Target, a CRP-like cAMP-binding protein from Bacteroidales: MKLKKESPAGQQGQEDHHKDKRIRLQKQALFAFFIDNHSTTYHAAEATGITRPNCTRLIRQLEDDGLIERTHQGICPISKENKVWYFKVKGGR

Starting binder, a nanobody (VHH): QVQLQESGGGLVQAGGSLRLSCAASGTVSSINYTGWYRQAPGKERELVAGISSSSLTGYADSVKSRFTISRDNAKNTVYLQMNSLKPEDTAVYYCAAFSKGYPPQEYWGQGTQVTVSS

The predicted pose of the binder on its target:
Amino acid sequence: MKLKKESPAGQQGQEDHHKDKRIRLQKQALFAFFIDNHSTTYHAAEATGITRPNCTRLIRQLEDDGLIERTHQGICPISKENKVWYFKVKGGR
Amino acid sequence: QVQLQESGGGLVQAGGSLRLSCAASGTVSSINYTGWYRQAPGKERELVAGISSSSLTGYADSVKSRFTISRDNAKNTVYLQMNSLKPEDTAVYYCAAFSKGYPPQEYWGQGTQVTVSS
Repeated sequence: MKLKKESPAGQQGQEDHHKDKRIRLQKQALFAFFIDNHSTTYHAAEATGITRPNCTRLIRQLEDDGLIERTHQGICPISKENKVWYFKVKGGR
Repeated sequence: QVQLQESGGGLVQAGGSLRLSCAASGTVSSINYTGWYRQAPGKERELVAGISSSSLTGYADSVKSRFTISRDNAKNTVYLQMNSLKPEDTAVYYCAAFSKGYPPQEYWGQGTQVTVSS
């Protein structure tokens, strides 16, 4: 039997604040990764320690914001899968 | 249209500091990302640092902790503070701005020379 939980309003607000800071730090790390790397989401996840689902979502946000762009499909250097998208920072190599 | 004007380059001794400025004019509200790039003789242009309209920042490993990118929205100017300069930082530095849209637009400055003597 589960205990009833306290009001979520106060706890939810603190969790949302911590989640927002963590998301900003993760976006920061991913943007910094693509400064030096023209590569895949799997490589970005391995390099940053961000989980693959979160990495995929955050890379999509960086792409939507126009900070990075997908360039081509190829073999991922980490997963060895074919037809995986590569990304780079706008104006990068 | 956006125009970018770099300034702040010059000759400096190793270990010294410079601050580059990239002043933007025109339809500046459309800019979603500004980057500093550099190109040394015989090398490809490389991204040095970037800042988004939401103030995400990133730095190449070669300049991390020594360079700081910042923005003054009131002046529509992006700065690159370069500390602890090394001869390897010698290059022409360019700023570039990128706007959202389809197709996205990119704008480049003319470049400013930074020379670090040993």

The site was largely helical. On the target, Phe31, Ile35, Leu67 and Val89 formed a hydrophobic patch, bordered by Arg24, Lys27 and Gln28, by the acidic Asp36, Asp64 and Asp65, and by a loop carrying Lys90 and Gly91. The nanobody met it with all three binding loops (CDR1 to CDR3) and framework residues Tyr37, Leu47 and Asp61. Numbering runs sequentially along each chain, without an antibody scheme.

All structures and binding changes here came from computer prediction, and none was measured in the lab. Each step made one or more swaps in the working design, the best binder up to that point.

## Step 1: Ser55 and Leu56

Two CDR2 swaps came together, serine 55 to alanine and leucine 56 to glycine. The backbone of Ser55 had hydrogen-bonded to the target's Arg24, and Leu56 had rested against Arg24 and Lys27.

The pair was predicted to be harmless but brought no gain, so the working design stayed. The binder took a different pose, with Ala55 making no consistent contact and Gly56 grazing the target's Ile35 and Asp36. The result therefore said little about either residue's value in the original pose.

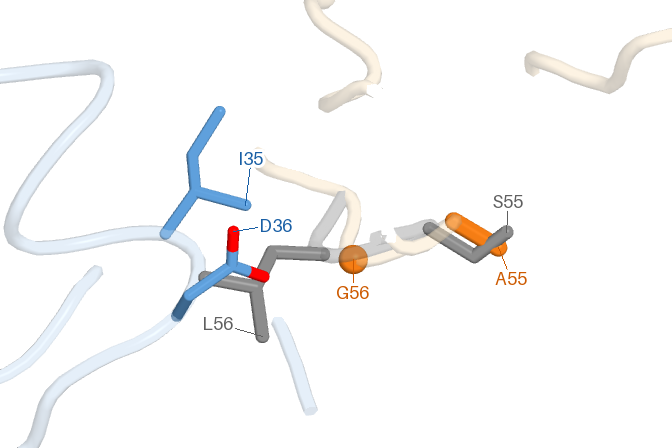
Leucine 56 to glycine and serine 55 to alanine, with the old binder laid onto the new pose, old side chains in gray, new ones in orange and the target's Ile35 and Asp36 in blue. Here and below, any dashes link polar atoms that lie close in one sampled model; the discussion ignores those that don't recur across predictions.

## Step 2: Gly58

Glycine 58 in CDR2, which had lain lightly against the target's Gln28, Phe31, Ala32 and Ile35, was changed to proline.

This was predicted to be very harmful and was dropped. The model could no longer place the binder reliably. Proline adds bulk and restricts the backbone, and either could have been costly so near the target helix.

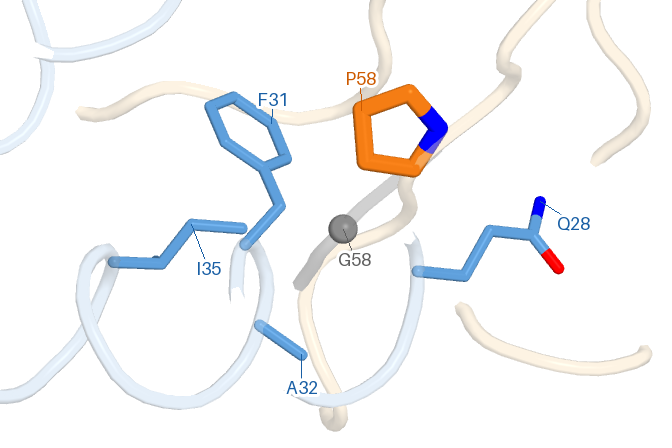
Glycine 58 to proline, beside the target's Gln28, Phe31, Ala32 and Ile35.

## Step 3: Ser54 and Tyr59

The swaps were serine 54 to aspartate and tyrosine 59 to methionine. Ser54 had made a backbone hydrogen bond to the target's Arg24, while Tyr59 had only brushed Ala32, Ile35 and Asp36.

Predicted to be helpful, both entered the working design. Asp54 kept the backbone bond and added a salt bridge to Arg24, and Met59 just reached Ile35. The binder's Leu56 and Pro104 gained contact with the target's Phe31 and Lys90, respectively, while its Thr57 lost a hydrogen bond to Gln28 but kept the backbone one. Charge pairing was a plausible reason for the gain, though neither swap was tested alone.

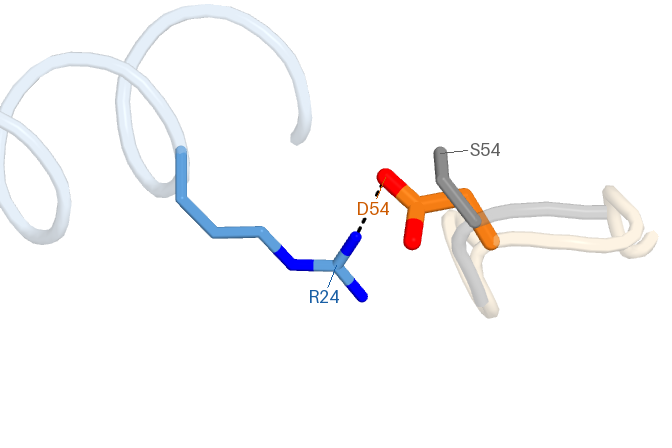
Serine 54 to aspartate, with the target's Arg24.

## Step 4: Tyr33

In CDR1, tyrosine 33 went to alanine. Its ring had lain against the target's Phe31, Leu67, Val89 and Lys90.

The swap was set aside, being predicted to be very harmful. Ala33 reached only Leu67. The binder's Asn32 moved against the target's Asp65, but Leu56 and Pro104 lost their newly gained contacts. A methyl group was probably too small to cover the hydrophobic patch.

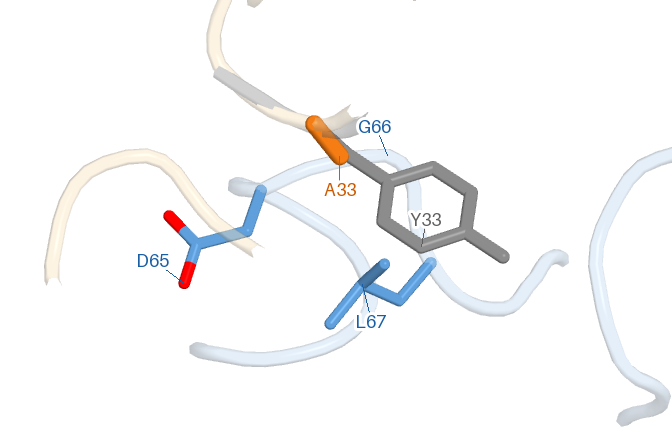
Tyrosine 33 to alanine, with the old binder laid onto the new pose, near the target's Asp65, Gly66 and Leu67.

## Step 5: Leu56

This step changed leucine 56 to lysine. The leucine had been nestled against the target's Lys27, Gln28 and Phe31.

The change was predicted to be severely harmful, and leucine stayed. No dependable pose emerged. Lysine would have brought positive charge close to the target's Lys27 and Arg24 while giving up a compact hydrophobic contact with Phe31.

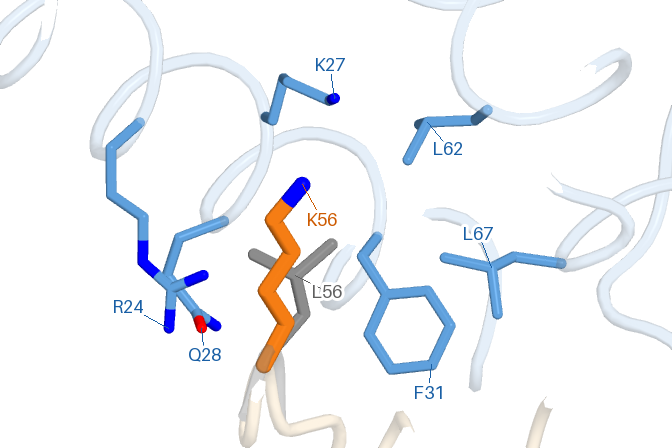
Leucine 56 to lysine, laid onto the earlier pose among the target's Arg24, Lys27, Gln28 and Phe31.

## Step 6: Ser52

Serine 52, a CDR2 residue in contact with the target's Leu67, was changed to tyrosine.

Tyrosine was predicted to be very harmful and was not kept. The binder's placement became uncertain. Aromatic rings often suit a neighboring leucine, but a space that fitted serine may have had no room for one.

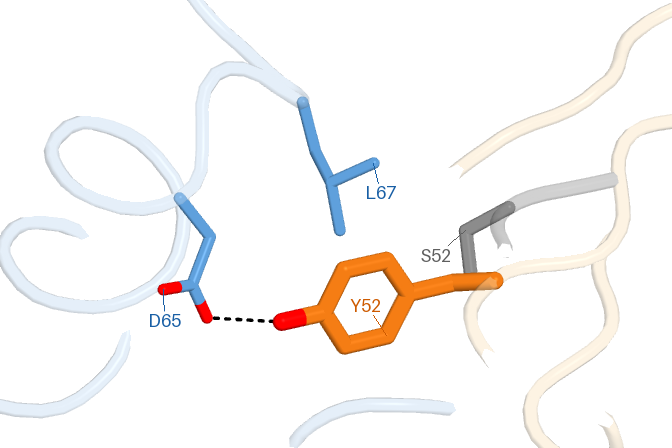
Serine 52 to tyrosine, near the target's Asp65 and Leu67.

## Step 7: Gly58 and Lys100

Glycine 58 to tryptophan was paired with lysine 100 to asparagine, in CDR3. Gly58 had skimmed the target's Phe31, Ala32 and Ile35, and Lys100 had leaned on Asp65.

Together they were predicted to be strongly harmful, and both were discarded. The model found no convincing complex. Tryptophan could have collided with the helix, and asparagine removed a positive charge beside an acidic residue, but the two effects could not be separated.

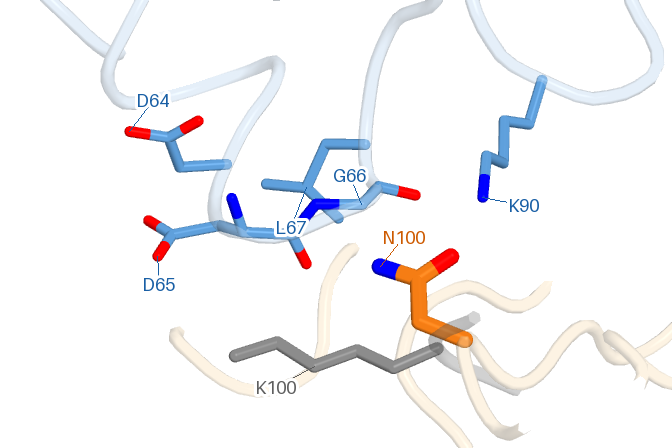
Lysine 100 to asparagine, laid onto the earlier pose near the target's Asp64, Asp65 and Lys90.

## Step 8: Gly50 and Ser55

Next came glycine 50 to asparagine and serine 55 to leucine, both in CDR2. Gly50 had made glancing contact with the target's Phe31 and Ile35, and the Ser55 backbone had bonded to Arg24.

The working design stood, as the pair was predicted to be very harmful. No pose could be trusted. Asparagine may have crowded the hydrophobic patch with a polar group, although Leu55 could also have contributed.

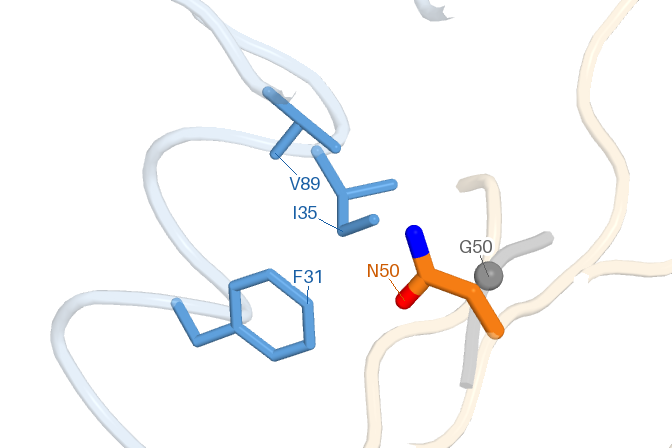
Glycine 50 to asparagine, facing the target's Phe31, Ile35 and Val89.

## Step 9: Gly50

The only swap was glycine 50 to serine, at the spot just within reach of the target's Phe31 and Ile35.

It was predicted to be harmful and was left out. Ser50 pressed against Phe31, while the binder's Tyr33 lost that contact and formed hydrogen bonds to the backbone of the target's Lys90 and Gly91. Even this small side chain seemed to displace a useful hydrophobic contact, and the new bonds did not make up for it.

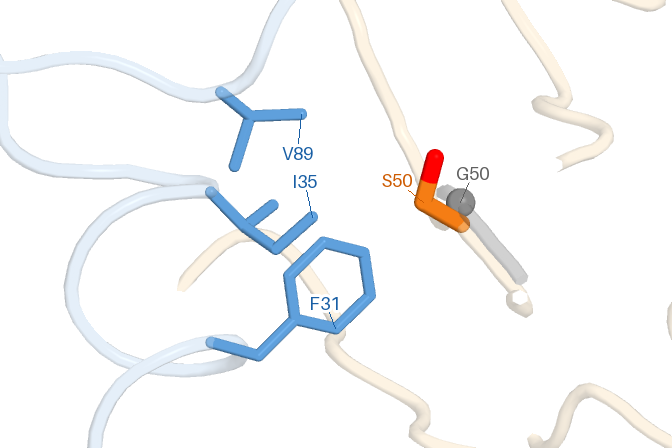
Glycine 50 to serine, with the target's Phe31, Ile35 and Val89.

## Step 10: Leu56

Here the swap was leucine 56 to valine, again where leucine met the target's Lys27, Gln28 and Phe31.

Valine was predicted to be very harmful and was rejected. It left the binding pose unresolved. Hydrophobicity alone was evidently not enough, perhaps because valine is shorter and branches next to the backbone. Glycine had been tolerated here in step 1, but with a second swap and in another pose.

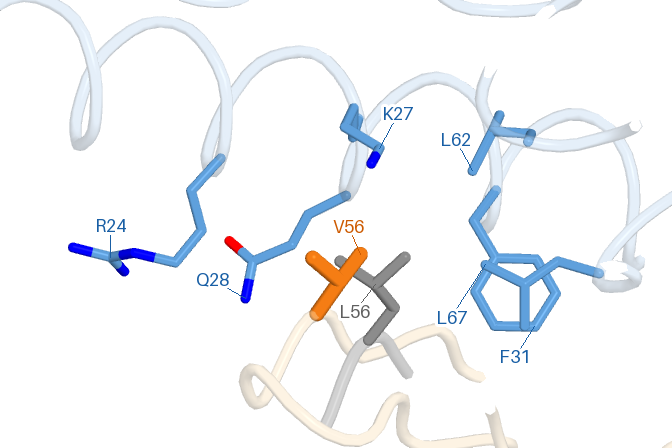
Leucine 56 to valine, among the target's Arg24, Lys27, Gln28 and Phe31.

## Step 11: Gly50

Glycine 50, at the edge of the target's Phe31 and Ile35, was changed to leucine.

The prediction was that this would be very harmful, so glycine remained. The model settled on no reliable arrangement. Leucine matched the patch chemically yet fared worse than serine, which pointed to a lack of space.

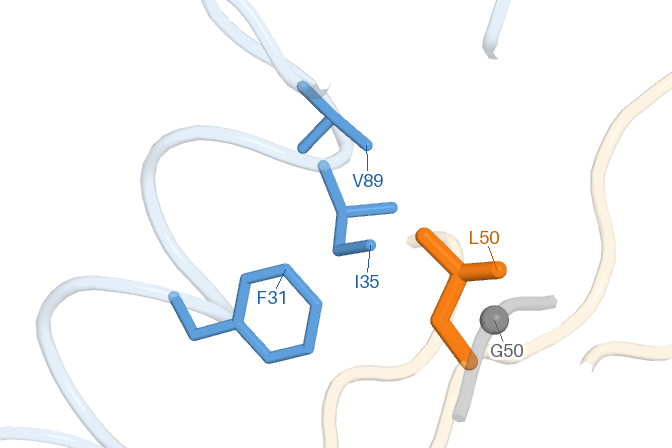
Glycine 50 to leucine, facing the target's Phe31, Ile35 and Val89.

## Step 12: Gly58

The swap was glycine 58 to methionine, where the binder passed close to the target's Phe31, Ala32 and Ile35.

Methionine was predicted to be severely harmful and was dropped. The complex could not be modeled with confidence. Even a flexible side chain apparently found no room against the helix.

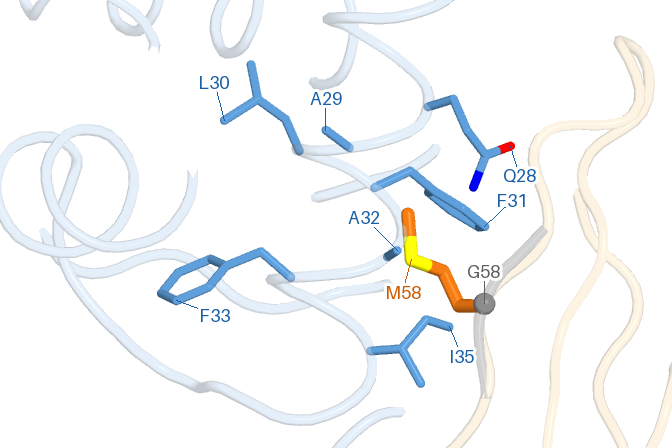
Glycine 58 to methionine, laid onto the earlier pose along the target's helix from Gln28 to Ile35.

## Step 13: Gly58

Glycine 58 to serine put a small polar side chain at the same light contact with the target's Phe31, Ala32 and Ile35.

This too was predicted to be very harmful, and the working design was unchanged. Again the pose was unreliable. With proline, methionine and serine each costly alone, the position seemed to need either the absence of a side chain or a backbone shape that only glycine adopts easily.

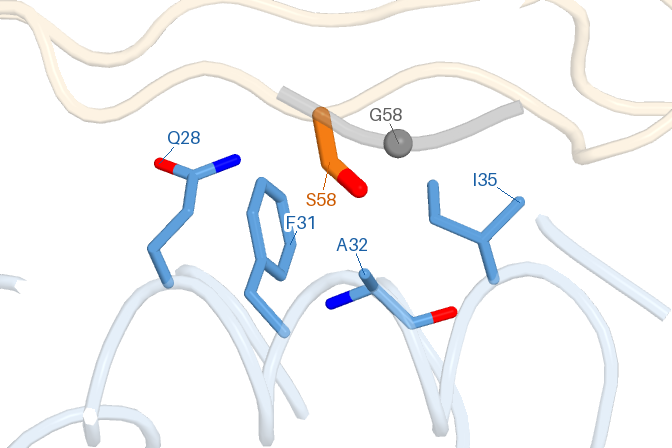
Glycine 58 to serine, beside the target's Gln28, Phe31, Ala32 and Ile35.

## Step 14: Gly50 and Ser52

Glycine 50 to valine came with serine 52 to isoleucine. Gly50 had grazed the target's Phe31 and Ile35, and Ser52 had sat against Leu67.

Neither was kept, since the combination was predicted to be very harmful. No credible pose was found. Crowding would fit the earlier results at both positions, though the blame could not be divided.

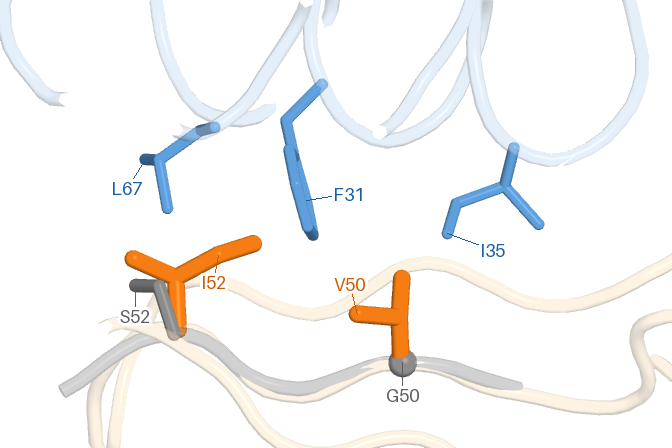
Glycine 50 to valine and serine 52 to isoleucine, laid onto the earlier pose by the target's Phe31, Ile35 and Leu67.

## Step 15: Phe98

In CDR3, phenylalanine 98 was changed to tyrosine. Its ring had rested on the target's Gly91.

The swap was predicted to be helpful and joined the working design. Tyr98 lay against the target's Lys90, which the binder's Pro104 no longer touched, and the binder's Lys100 gained a hydrogen bond to the backbone of the target's Asp64. The hydroxyl had no evident bonding partner, so the gain may have come from CDR3 settling differently.

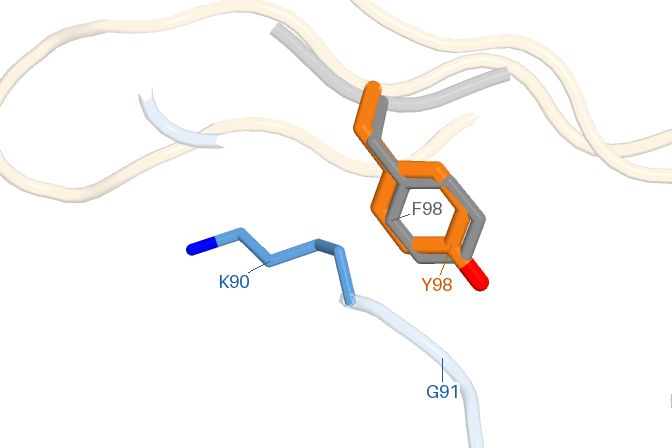
Phenylalanine 98 to tyrosine, with the target's Lys90 and Gly91.

## Step 16: Asn32

Asparagine 32 in CDR1, which had hydrogen-bonded to the backbone of the target's Asp65, went to arginine.

Arginine was predicted to be harmful and was not carried forward. It only brushed Asp65 and Leu67, although the binder's Tyr98 gained contact with the target's Gly91. No salt bridge replaced the lost hydrogen bond, suggesting that asparagine's short reach mattered more than an opposite charge.

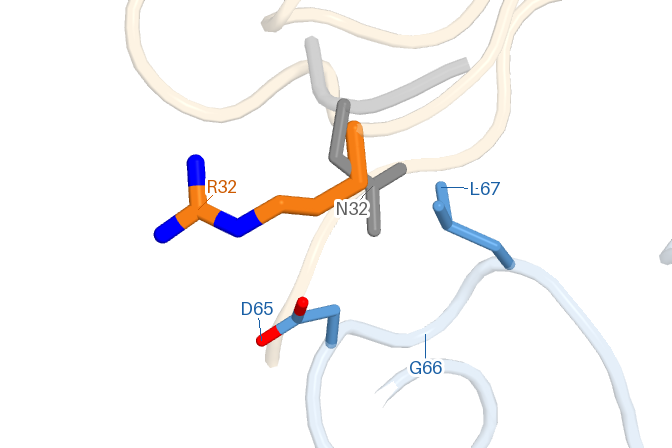
Asparagine 32 to arginine, near the target's Asp65, Gly66 and Leu67.

## Step 17: Tyr33 and Ser55

The swaps were tyrosine 33 to leucine and serine 55 to glycine. Tyr33 had covered the target's Phe31, Leu67, Val89 and Lys90 and bonded to the Lys90 backbone. Ser55 had its own backbone bond to Arg24.

The pair was predicted to be helpful and became part of the working design. Leu33 kept Phe31, Leu67 and Lys90, while Gly55 only skimmed Arg24 and Gln28. Both hydrogen bonds and the Val89 contact were gone, so the contacts did not explain the gain. Leucine perhaps retained the bulk that alanine had lacked, and glycine may have eased the CDR2 turn, but neither was tested alone.

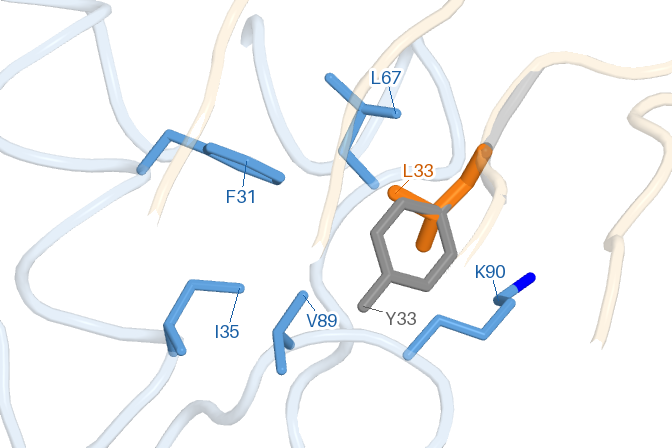
Tyrosine 33 to leucine, among the target's Phe31, Ile35, Leu67, Val89 and Lys90.

## Step 18: Leu56 and Lys100

Leucine 56 to valine was combined with lysine 100 to phenylalanine. Leu56 had fitted against the target's Arg24, Lys27, Gln28 and Phe31. Lys100 had touched Asp65 and bonded to the Asp64 backbone.

Predicted to be very harmful, both were discarded. The model could not position the binder with any certainty. Valine alone had been very costly in step 10, so this revealed little about Lys100.

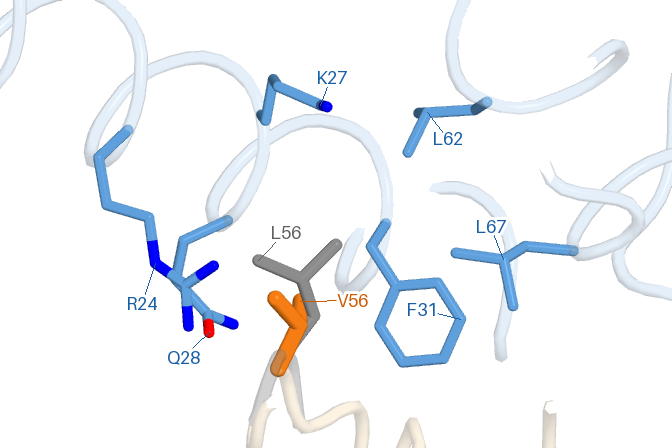
Leucine 56 to valine, laid onto the earlier pose by the target's Arg24, Lys27, Gln28 and Phe31.

## Step 19: Leu56

Leucine 56, still set against the target's Arg24, Lys27, Gln28 and Phe31, was changed to glutamate.

The swap was predicted to be severely harmful, and leucine was retained. No trustworthy pose resulted, despite the positive charges nearby. Since lysine and valine had also fared badly, this pose probably depended on leucine's shape and hydrophobicity together.

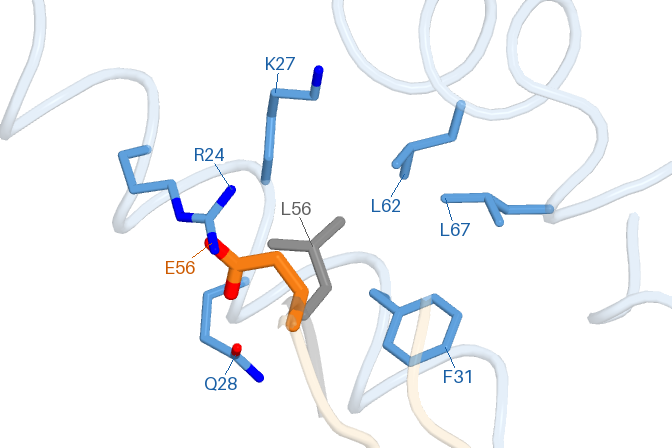
Leucine 56 to glutamate, laid onto the earlier pose by the target's Arg24, Lys27, Gln28 and Phe31.

## The final design

The best design overall came from step 17: QVQLQESGGGLVQAGGSLRLSCAASGTVSSINLTGWYRQAPGKERELVAGISSDGLTGMADSVKSRFTISRDNAKNTVYLQMNSLKPEDTAVYYCAAYSKGYPPQEYWGQGTQVTVSS

It differed from the start by Leu33, Asp54, Gly55, Met59 and Tyr98. It was predicted to be far better than the starting binder, with a confidently modeled interface.

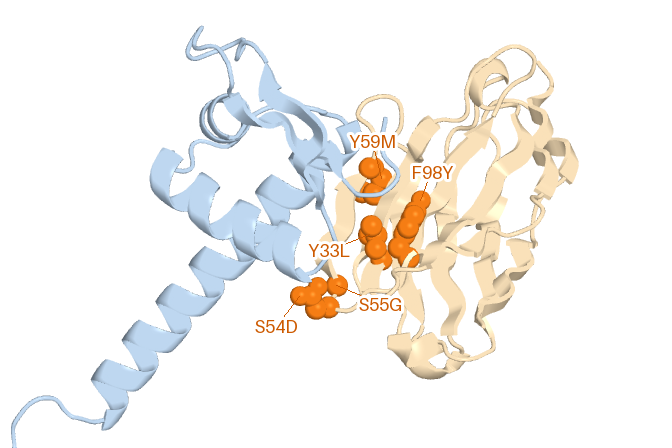
The final complex, with the target in pale blue, the binder in pale orange and the side chains changed from the start as orange spheres.

## What this target wants

The predictions favored hydrophobic side chains of the right size around the target's Phe31. At binder position 33, leucine or tyrosine covered Phe31, Leu67 and Lys90, while alanine seemed too small. At position 56, leucine spanned Arg24, Lys27, Gln28 and Phe31, and valine, lysine and glutamate were poor substitutes. Close approaches favored small residues, with glycine at 50 and 58 and serine at 52.

Around the rim, the predictions favored the binder's Asn32 bonding to the target's Asp65 backbone and Tyr98 lying against Lys90 and Gly91. Asp54 paired with the target's Arg24, though it arrived together with Met59, as Gly55 did with Leu33. Lys100 suited the target's Asp64 and Asp65 but was never changed alone. The binder's Tyr37, Leu47 and Thr57 also made contact and went untested, as did Asp61, which sat near the like-charged Asp36 of the target.

The predictions argued against adding bulk at positions 50, 52 and 58, and against trading a well-fitted residue at 32 or 56 for a charged one simply because an opposite charge lay nearby.